# Minibinder variants against thioredoxin M4

The target is the thioredoxin domain of chloroplastic thioredoxin M4 from Arabidopsis thaliana.

Target sequence: AAAVEVPNLSDSEWQTKVLESDVPVLVEFWAPWCGPCRMIHPIVDQLAKDFAGKFKFYKINTDESPNTANRYGIRSVPTVIIFKGGEKKDSIIGAVPRETLEKTIERFLV

Starting binder sequence: NLVEIINKILEILDKIDAKLEKAQMYYELRALDDKYSEEDRKEYQKMYQKLSEIEYDIHKIKRKLRKMKQ

Here is the predicted structure of the unmutated complex.
């Protein structure tokens, strides 16, 4: 089966895809100039496969979507934020091991 | 003129960004490397974080400068 890359969101999609989601959502804030973001992309893609149906995964380019980046006070990339019930629940700044992301995801599966 | 000054500033910022990118990679790789103590890895992560915030700000400035040329 073809690998599915995590979709990239725009500012206009934020409300419906992230805040109105009926399952928890992980969002990776990234930028094209960010080398470490390229290291974390495949990890997030794999987690999206492993948690399909239980969690939704998106990425958002801070250069193209500055309003959302400003709304959540993004000061560096990559930054991962977990949303559940339309609320920010946790954030992880910088590139971290897959285990750290996985454990965070598991805390919000209920 | 203003455009020429902006282009010179952008050129300098490009050079700084290249050096920051190398420094960020240096610290991030060490922050993830188990041969270093957890205490050292935490310090490497702090350095990575500070450099990442500087680079993020540089790119915001570059975007503003490019808009000023238009």
């Amino acid at each position: 089966a073809a690998a599915v890359e995590v979709p990239n969101l725009s500012d206009s999609e934020w409300q419906t895809k992230v805040l109105e989601s009926d399952v928890p959502v992980l969002v990776e804030f990234w930028a094209p100039w960010c080398g470490p973001c390229r290291m974390i992309h495949p990890i997030v893609d794999q987690l999206a496969k492993d948690f399909a149906g239980k969690f939704k995964f998106y990425k958002i380019n801070t250069d193209e979507s500055p309003n959302t980046a400003n709304r959540y006070g993004i000061r560096s990339v990559p930054t991962v934020i977990i949303f559940k019930g339309g609320e920010k629940k946790d954030s992880i700044i910088g590139a971290v091991p897959r285990e750290t992301l996985e454990k965070t995801i598991e805390r919000f599966l209920v | 003129n203003l455009v020429e000054i902006i282009n010179k500033i952008l050129e300098i910022l490009d050079k700084i960004d290249a050096k920051l990118e190398k420094a960020q990679m240096y610290y991030e790789l060490r922050a993830l490397d188990d041969k270093y103590s957890e205490e050292d890895r935490k310090e490497y992560q702090k350095m990575y974080q500070k450099l990442s915030e500087i680079e993020y700000d540089i790119h915001k400035i570059k975007r503003k400068l490019r808009k000023m040329k238009q």

Every structure and outcome described here is a computed prediction, and none rests on a binding measurement.

## 1. L32F+Y56Q

L32F+Y56Q scores far below the starting design, which remains the working design. Binder Y56, on helix 2, lies against target W33, T62 and the loop from I74 to V77, while L32 on helix 1 makes no lasting contact. The variant cannot be placed reliably on the target. Losing the aromatic ring is a plausible cause, but the two mutations are not separated.

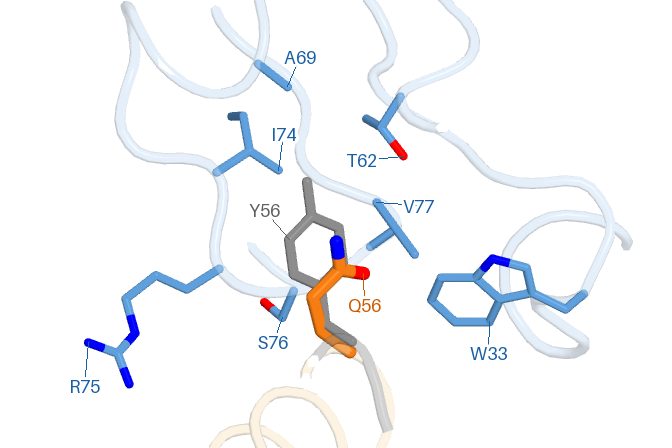
Y56Q, with the old side chain in gray, the new one in orange, and target W33, T62, A69 and I74 to V77 in blue. These views use one predicted model apiece and draw its polar contacts as dashes; the text counts only contacts that most of the models share.

## 2. E53K+Y56L

E53K+Y56L is a far poorer predicted binder and is dropped. Binder E53 rests against target R75, which Y56 also touches, and the variant has no dependable bound model. Lysine may repel the arginine, and leucine may cover too little of the tyrosine's site.

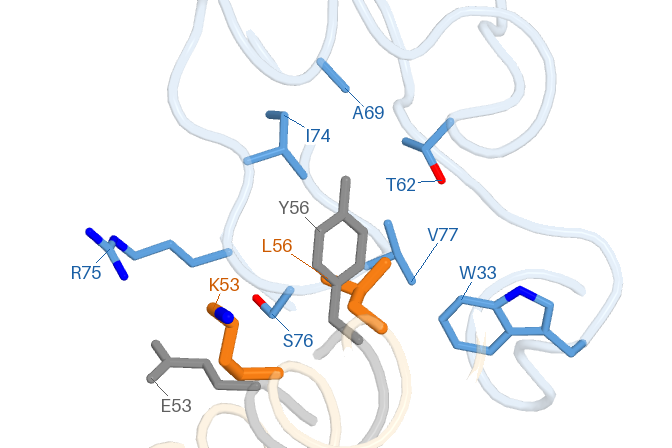
Y56L and E53K beside target W33, T62 and I74 to V77.

## 3. L29W+H59F

With L29W+H59F, the binder ranks far lower, so neither mutation is kept. Binder H59 on helix 2 leans on target W33, whereas L29 on helix 1 has no consistent partner. No clear binding arrangement emerges afterwards. The added bulk at 29 or the loss of histidine's polar ring nitrogens could be responsible.

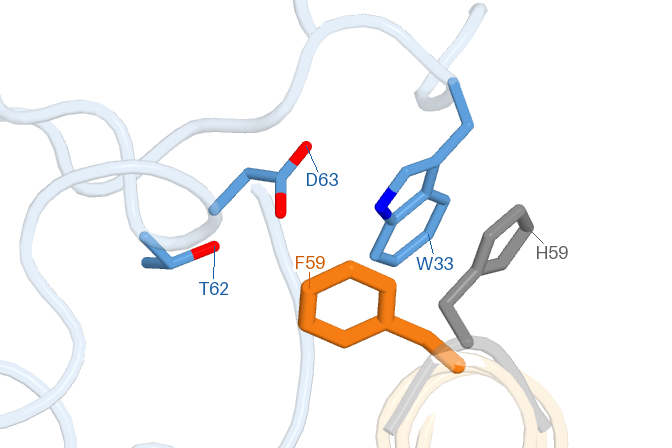
H59F with target W33, T62 and D63.

## 4. E53D+Y56W

E53D+Y56W is predicted to bind far worse and is set aside. Aspartate shortens the side chain that meets target R75, and tryptophan enlarges the ring lying between target W33 and the I74 to V77 loop. Charge and aromatic character are both preserved, yet the binder's placement becomes uncertain, which suggests that shape matters at one or both positions.

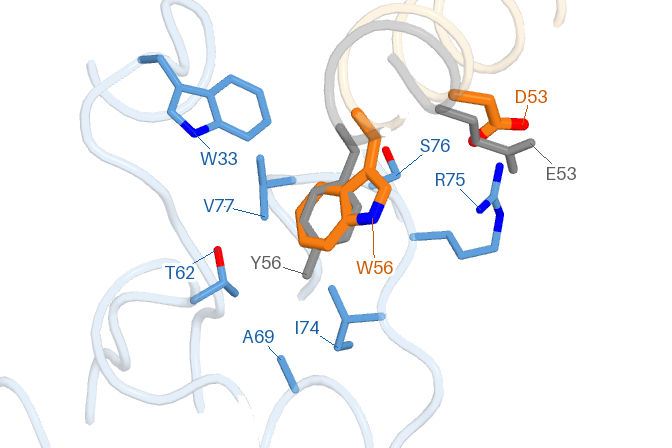
Y56W and E53D near target W33, T62 and I74 to V77.

## 5. Y56I

Y56I ranks lower than the working design, and tyrosine stays. Isoleucine still reaches target W33, R75, S76 and V77, but loses T62 and I74. New contacts from binder M25 to target G35 and P36, and from binder E28 to target A95, do not compensate. A short, branched side chain probably cannot span this site as the tyrosine ring does.

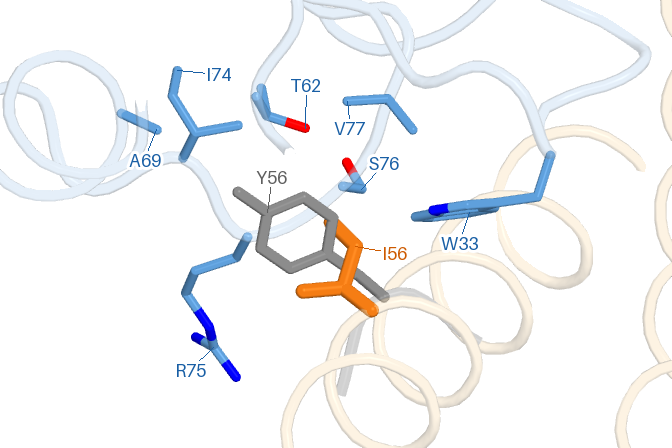
Y56I among target W33, T62, A69 and I74 to V77.

## 6. H59I

H59I gives a poorer predicted binder and is not carried forward. Isoleucine touches target W33, as histidine does. Binder M25 also gains target P36, and binder E28 meets target A95 and hydrogen-bonds to its backbone, so the contacts alone do not explain the decline. A compact polar ring may simply suit W33 better than an aliphatic group.

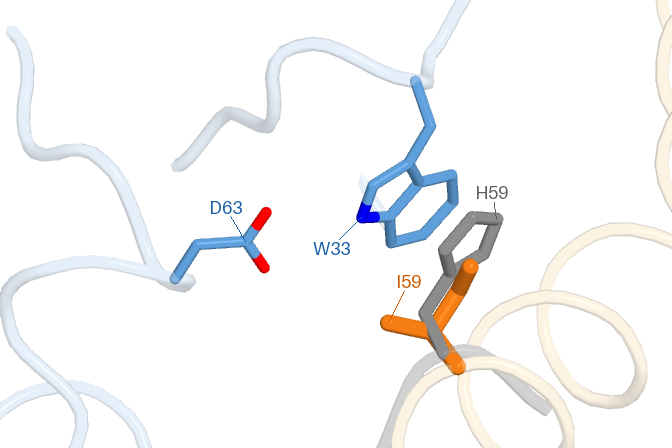
H59I next to target W33 and D63.

## 7. E55D

E55D scores about level with the working design, which keeps E55. Glutamate lies against target W33, while the shorter aspartate only grazes it. Binder M25 picks up target P36, and binder E28 contacts target A95, with a hydrogen bond to its backbone. Either the glutamate contact is worth little or these gains offset its loss.

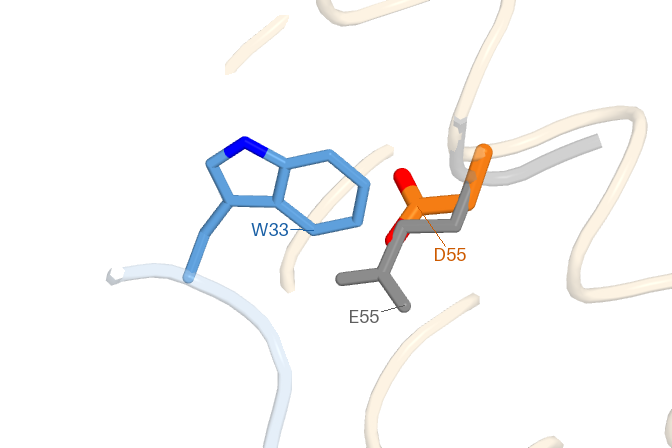
E55D beside target W33.

## 8. E53L+H59E

E53L+H59E ranks far lower and is discarded. The mutations remove an acid beside target R75 and replace the ring on target W33 with a carboxylate. With no trustworthy model of the complex, the cause stays open, though repulsion between binder E59 and nearby target D63 is one possibility.

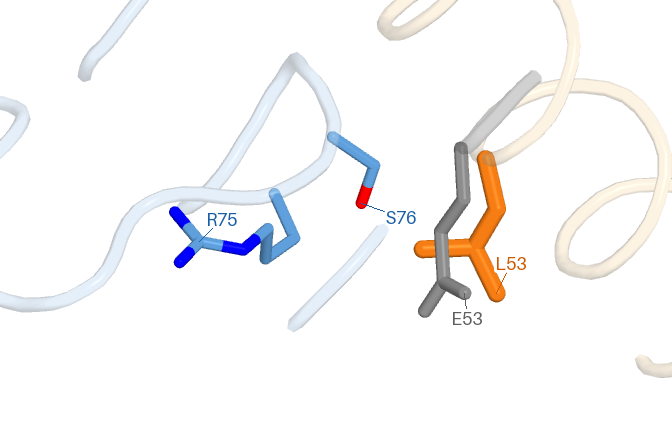
E53L with target R75 and S76.

## 9. H59W

H59W scores far below the working design, so histidine is retained. Where histidine sits against target W33, tryptophan alone is enough to leave the binder without a well-defined position. The larger ring is probably hard to accommodate. Together with H59I, this suggests that position 59 needs a particular size and polarity.

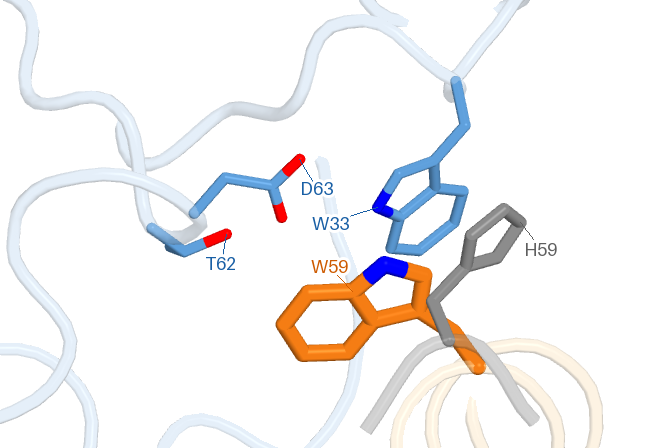
H59W near target W33, T62 and D63.

## 10. L29V

L29V leaves the ranking essentially unchanged and is not adopted. Neither leucine nor valine at this helix 1 position holds a persistent contact with the target, which probably explains why a smaller hydrophobic side chain is tolerated.

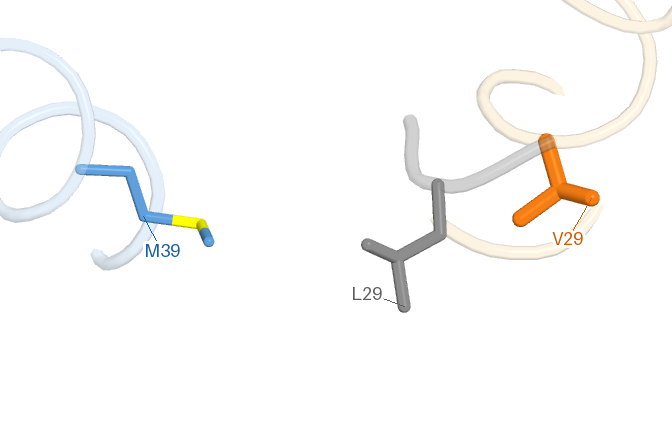
L29V with target M39.

## 11. S52L+K60N

S52L+K60N is predicted to bind about as well as the working design, which stands. On helix 2, binder S52 brushes target R75 and S76, and leucine adds only glancing contact with V77 and G94. Asparagine gives up K60's faint contact with target N70, and binder R63 loses target D63. These contacts appear marginal, although opposing effects could cancel.

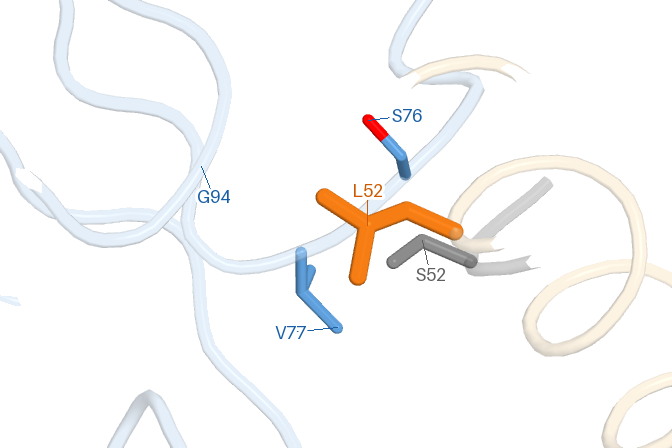
S52L alongside target S76, V77 and G94.

## 12. D57E

D57E ranks about the same, and aspartate stays. Binder D57 forms a salt bridge with target R75, whereas the longer glutamate finds no stable partner. The bridge seems to contribute little, as is common for charge pairs that compete with water.

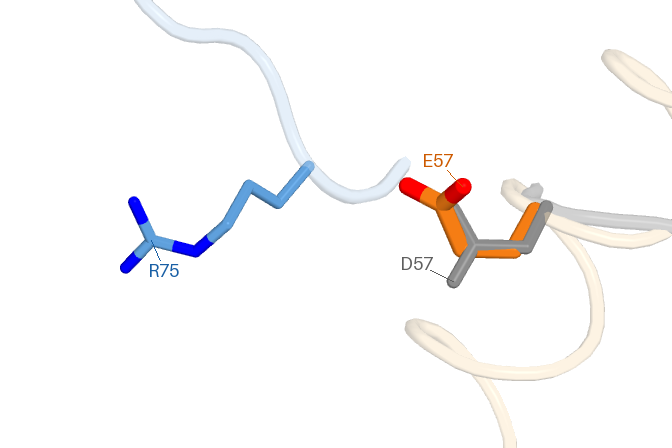
D57E next to target R75.

## 13. S52A+E55R

S52A+E55R is a better predicted binder and becomes the working design. Binder R55 lies against target W33, as glutamate does, and adds a hydrogen bond to its backbone. Binder A52 stays in light contact with target R75 and S76 and now skims V77. Binder E53 and R63 lose their contacts with target R75 and D63, respectively.

Arginine can lay its long chain along an indole ring while donating a hydrogen bond, and alanine favors a helix more than serine does. Either could account for the gain.

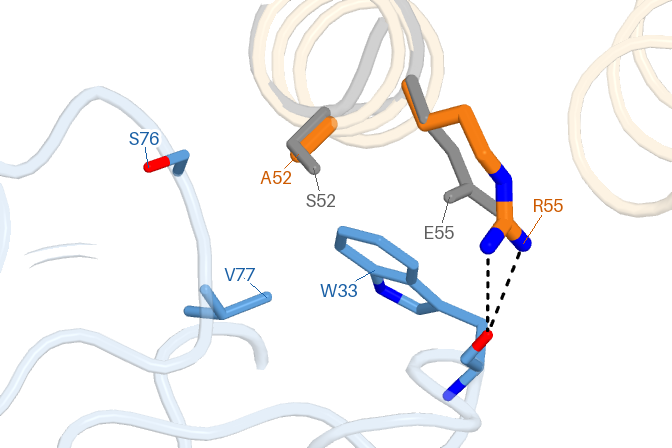
S52A and E55R with target W33, S76 and V77.

## 14. E28L

E28L scores above the working design and is carried forward. On helix 1, glutamate contacts only target M39, while leucine fits against P36, M39 and A95. Its neighbors engage too: binder Q24 and M25 meet target P36, and binder L32 reaches target P97. This patch is largely nonpolar, so leucine probably covers it without the cost of burying a charge.

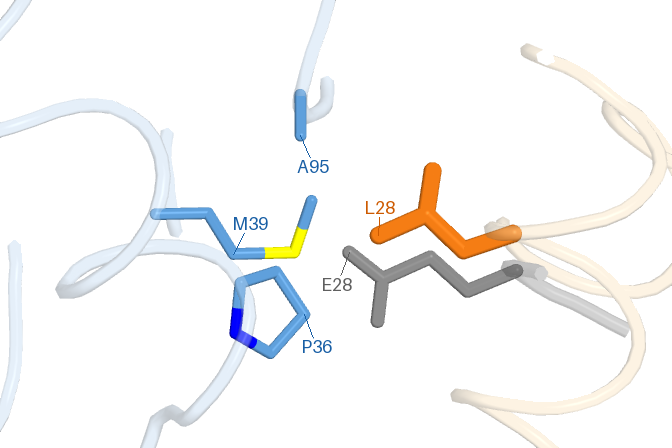
E28L among target P36, M39 and A95.

## 15. Q24E+Q45F

Q24E+Q45F ranks higher, and both mutations join the working design. Binder position 24 touches target P36 before and after. On helix 2, Q45 only skims target I93 and A95, whereas phenylalanine rests on G94 and V96. Binder M25 gains target G35, and binder Q49 trades its hydrogen bond to target S76 for one to the backbone of I93. The benefit could come from the new charge at 24, from replacing glutamine at 45, or from both.

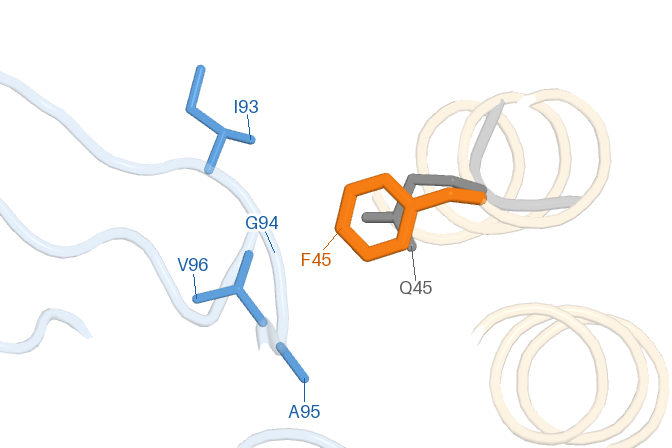
Q45F beside target I93, G94, A95 and V96.

## 16. F45S

F45S scores on a par with the working design, which keeps phenylalanine. Serine loses the contacts with target G94 and V96, and the hydrogen bond from binder Q49 to target I93 also disappears. The ring therefore seems dispensable, and its packing is a doubtful explanation for the gain in step 15.

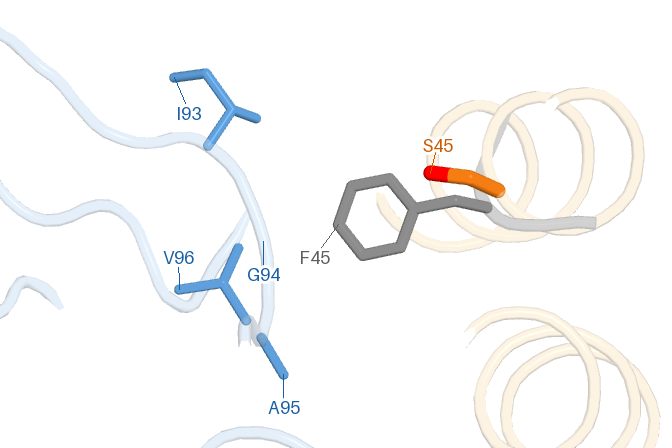
F45S with target I93 to V96.

## 17. Q49E

Q49E makes no appreciable difference to predicted binding and is not kept. Glutamine's amide hydrogen-bonds to the backbone of target I93, while glutamate, which lacks that donor group, hardly reaches the residue. As in step 16, the bond appears to matter little.

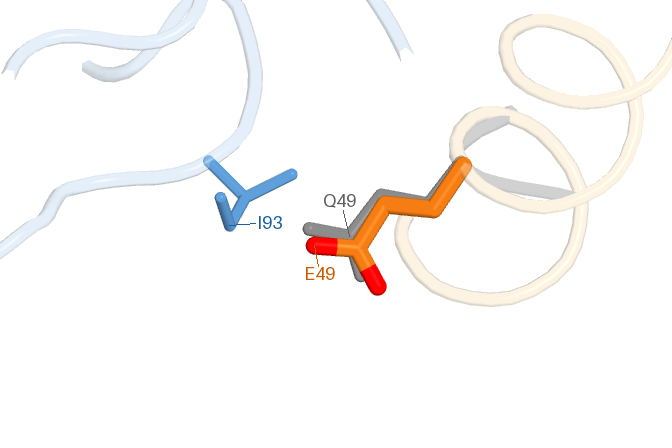
Q49E near target I93.

## The final design

The best design overall is the one from step 15, carrying Q24E+E28L+Q45F+S52A+E55R. It is predicted to bind far better than the start, and its interface is modelled with confidence.

Final binder sequence: NLVEIINKILEILDKIDAKLEKAEMYYLLRALDDKYSEEDRKEYFKMYQKLAEIRYDIHKIKRKLRKMKQ

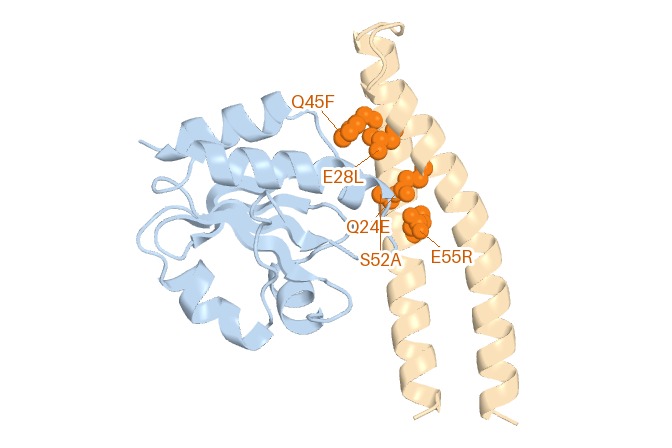
The whole final complex, with the target in pale blue, the binder in pale orange and the side chains that differ from the start as orange spheres.

## What this target wants from a binder

The predictions favor a helix 2 that gathers three side chains around target W33. Tyrosine is preferred at binder position 56, where it spans target W33, T62 and I74 to V77. Histidine is preferred at 59, where it both touches and hydrogen-bonds to W33 in the final model. Every variant that replaces either residue ranks lower, although only Y56I, H59I and H59W test them alone. Arginine at 55 adds a bond to the W33 backbone and is favored as a pair with alanine at 52.

On helix 1, the predictions favor nonpolar side chains over target G35, P36, M39, A95 and P97. Leucine at binder position 28 has the clearest support, as the only improvement traced to a single mutation, and M25 and L32 extend the contact on either side.

Other positions look more permissive. Binder E24 and F45 are favored together, but serine serves about as well at 45. The hydrogen bond from binder Q49 and the salt bridge from binder D57 can each be lost with little predicted effect. Binder R63 forms a salt bridge with target D63 in the final model, but its value is untested.

The changes to avoid are shrinking binder Y56, putting a bulky or aliphatic residue in place of H59, and leaving an acid at 28 against the nonpolar patch. Substitutions at 53, along with L29W, L32F and Y56W, appear only in pairs that rank far lower, so they call for caution although their individual effects are unknown.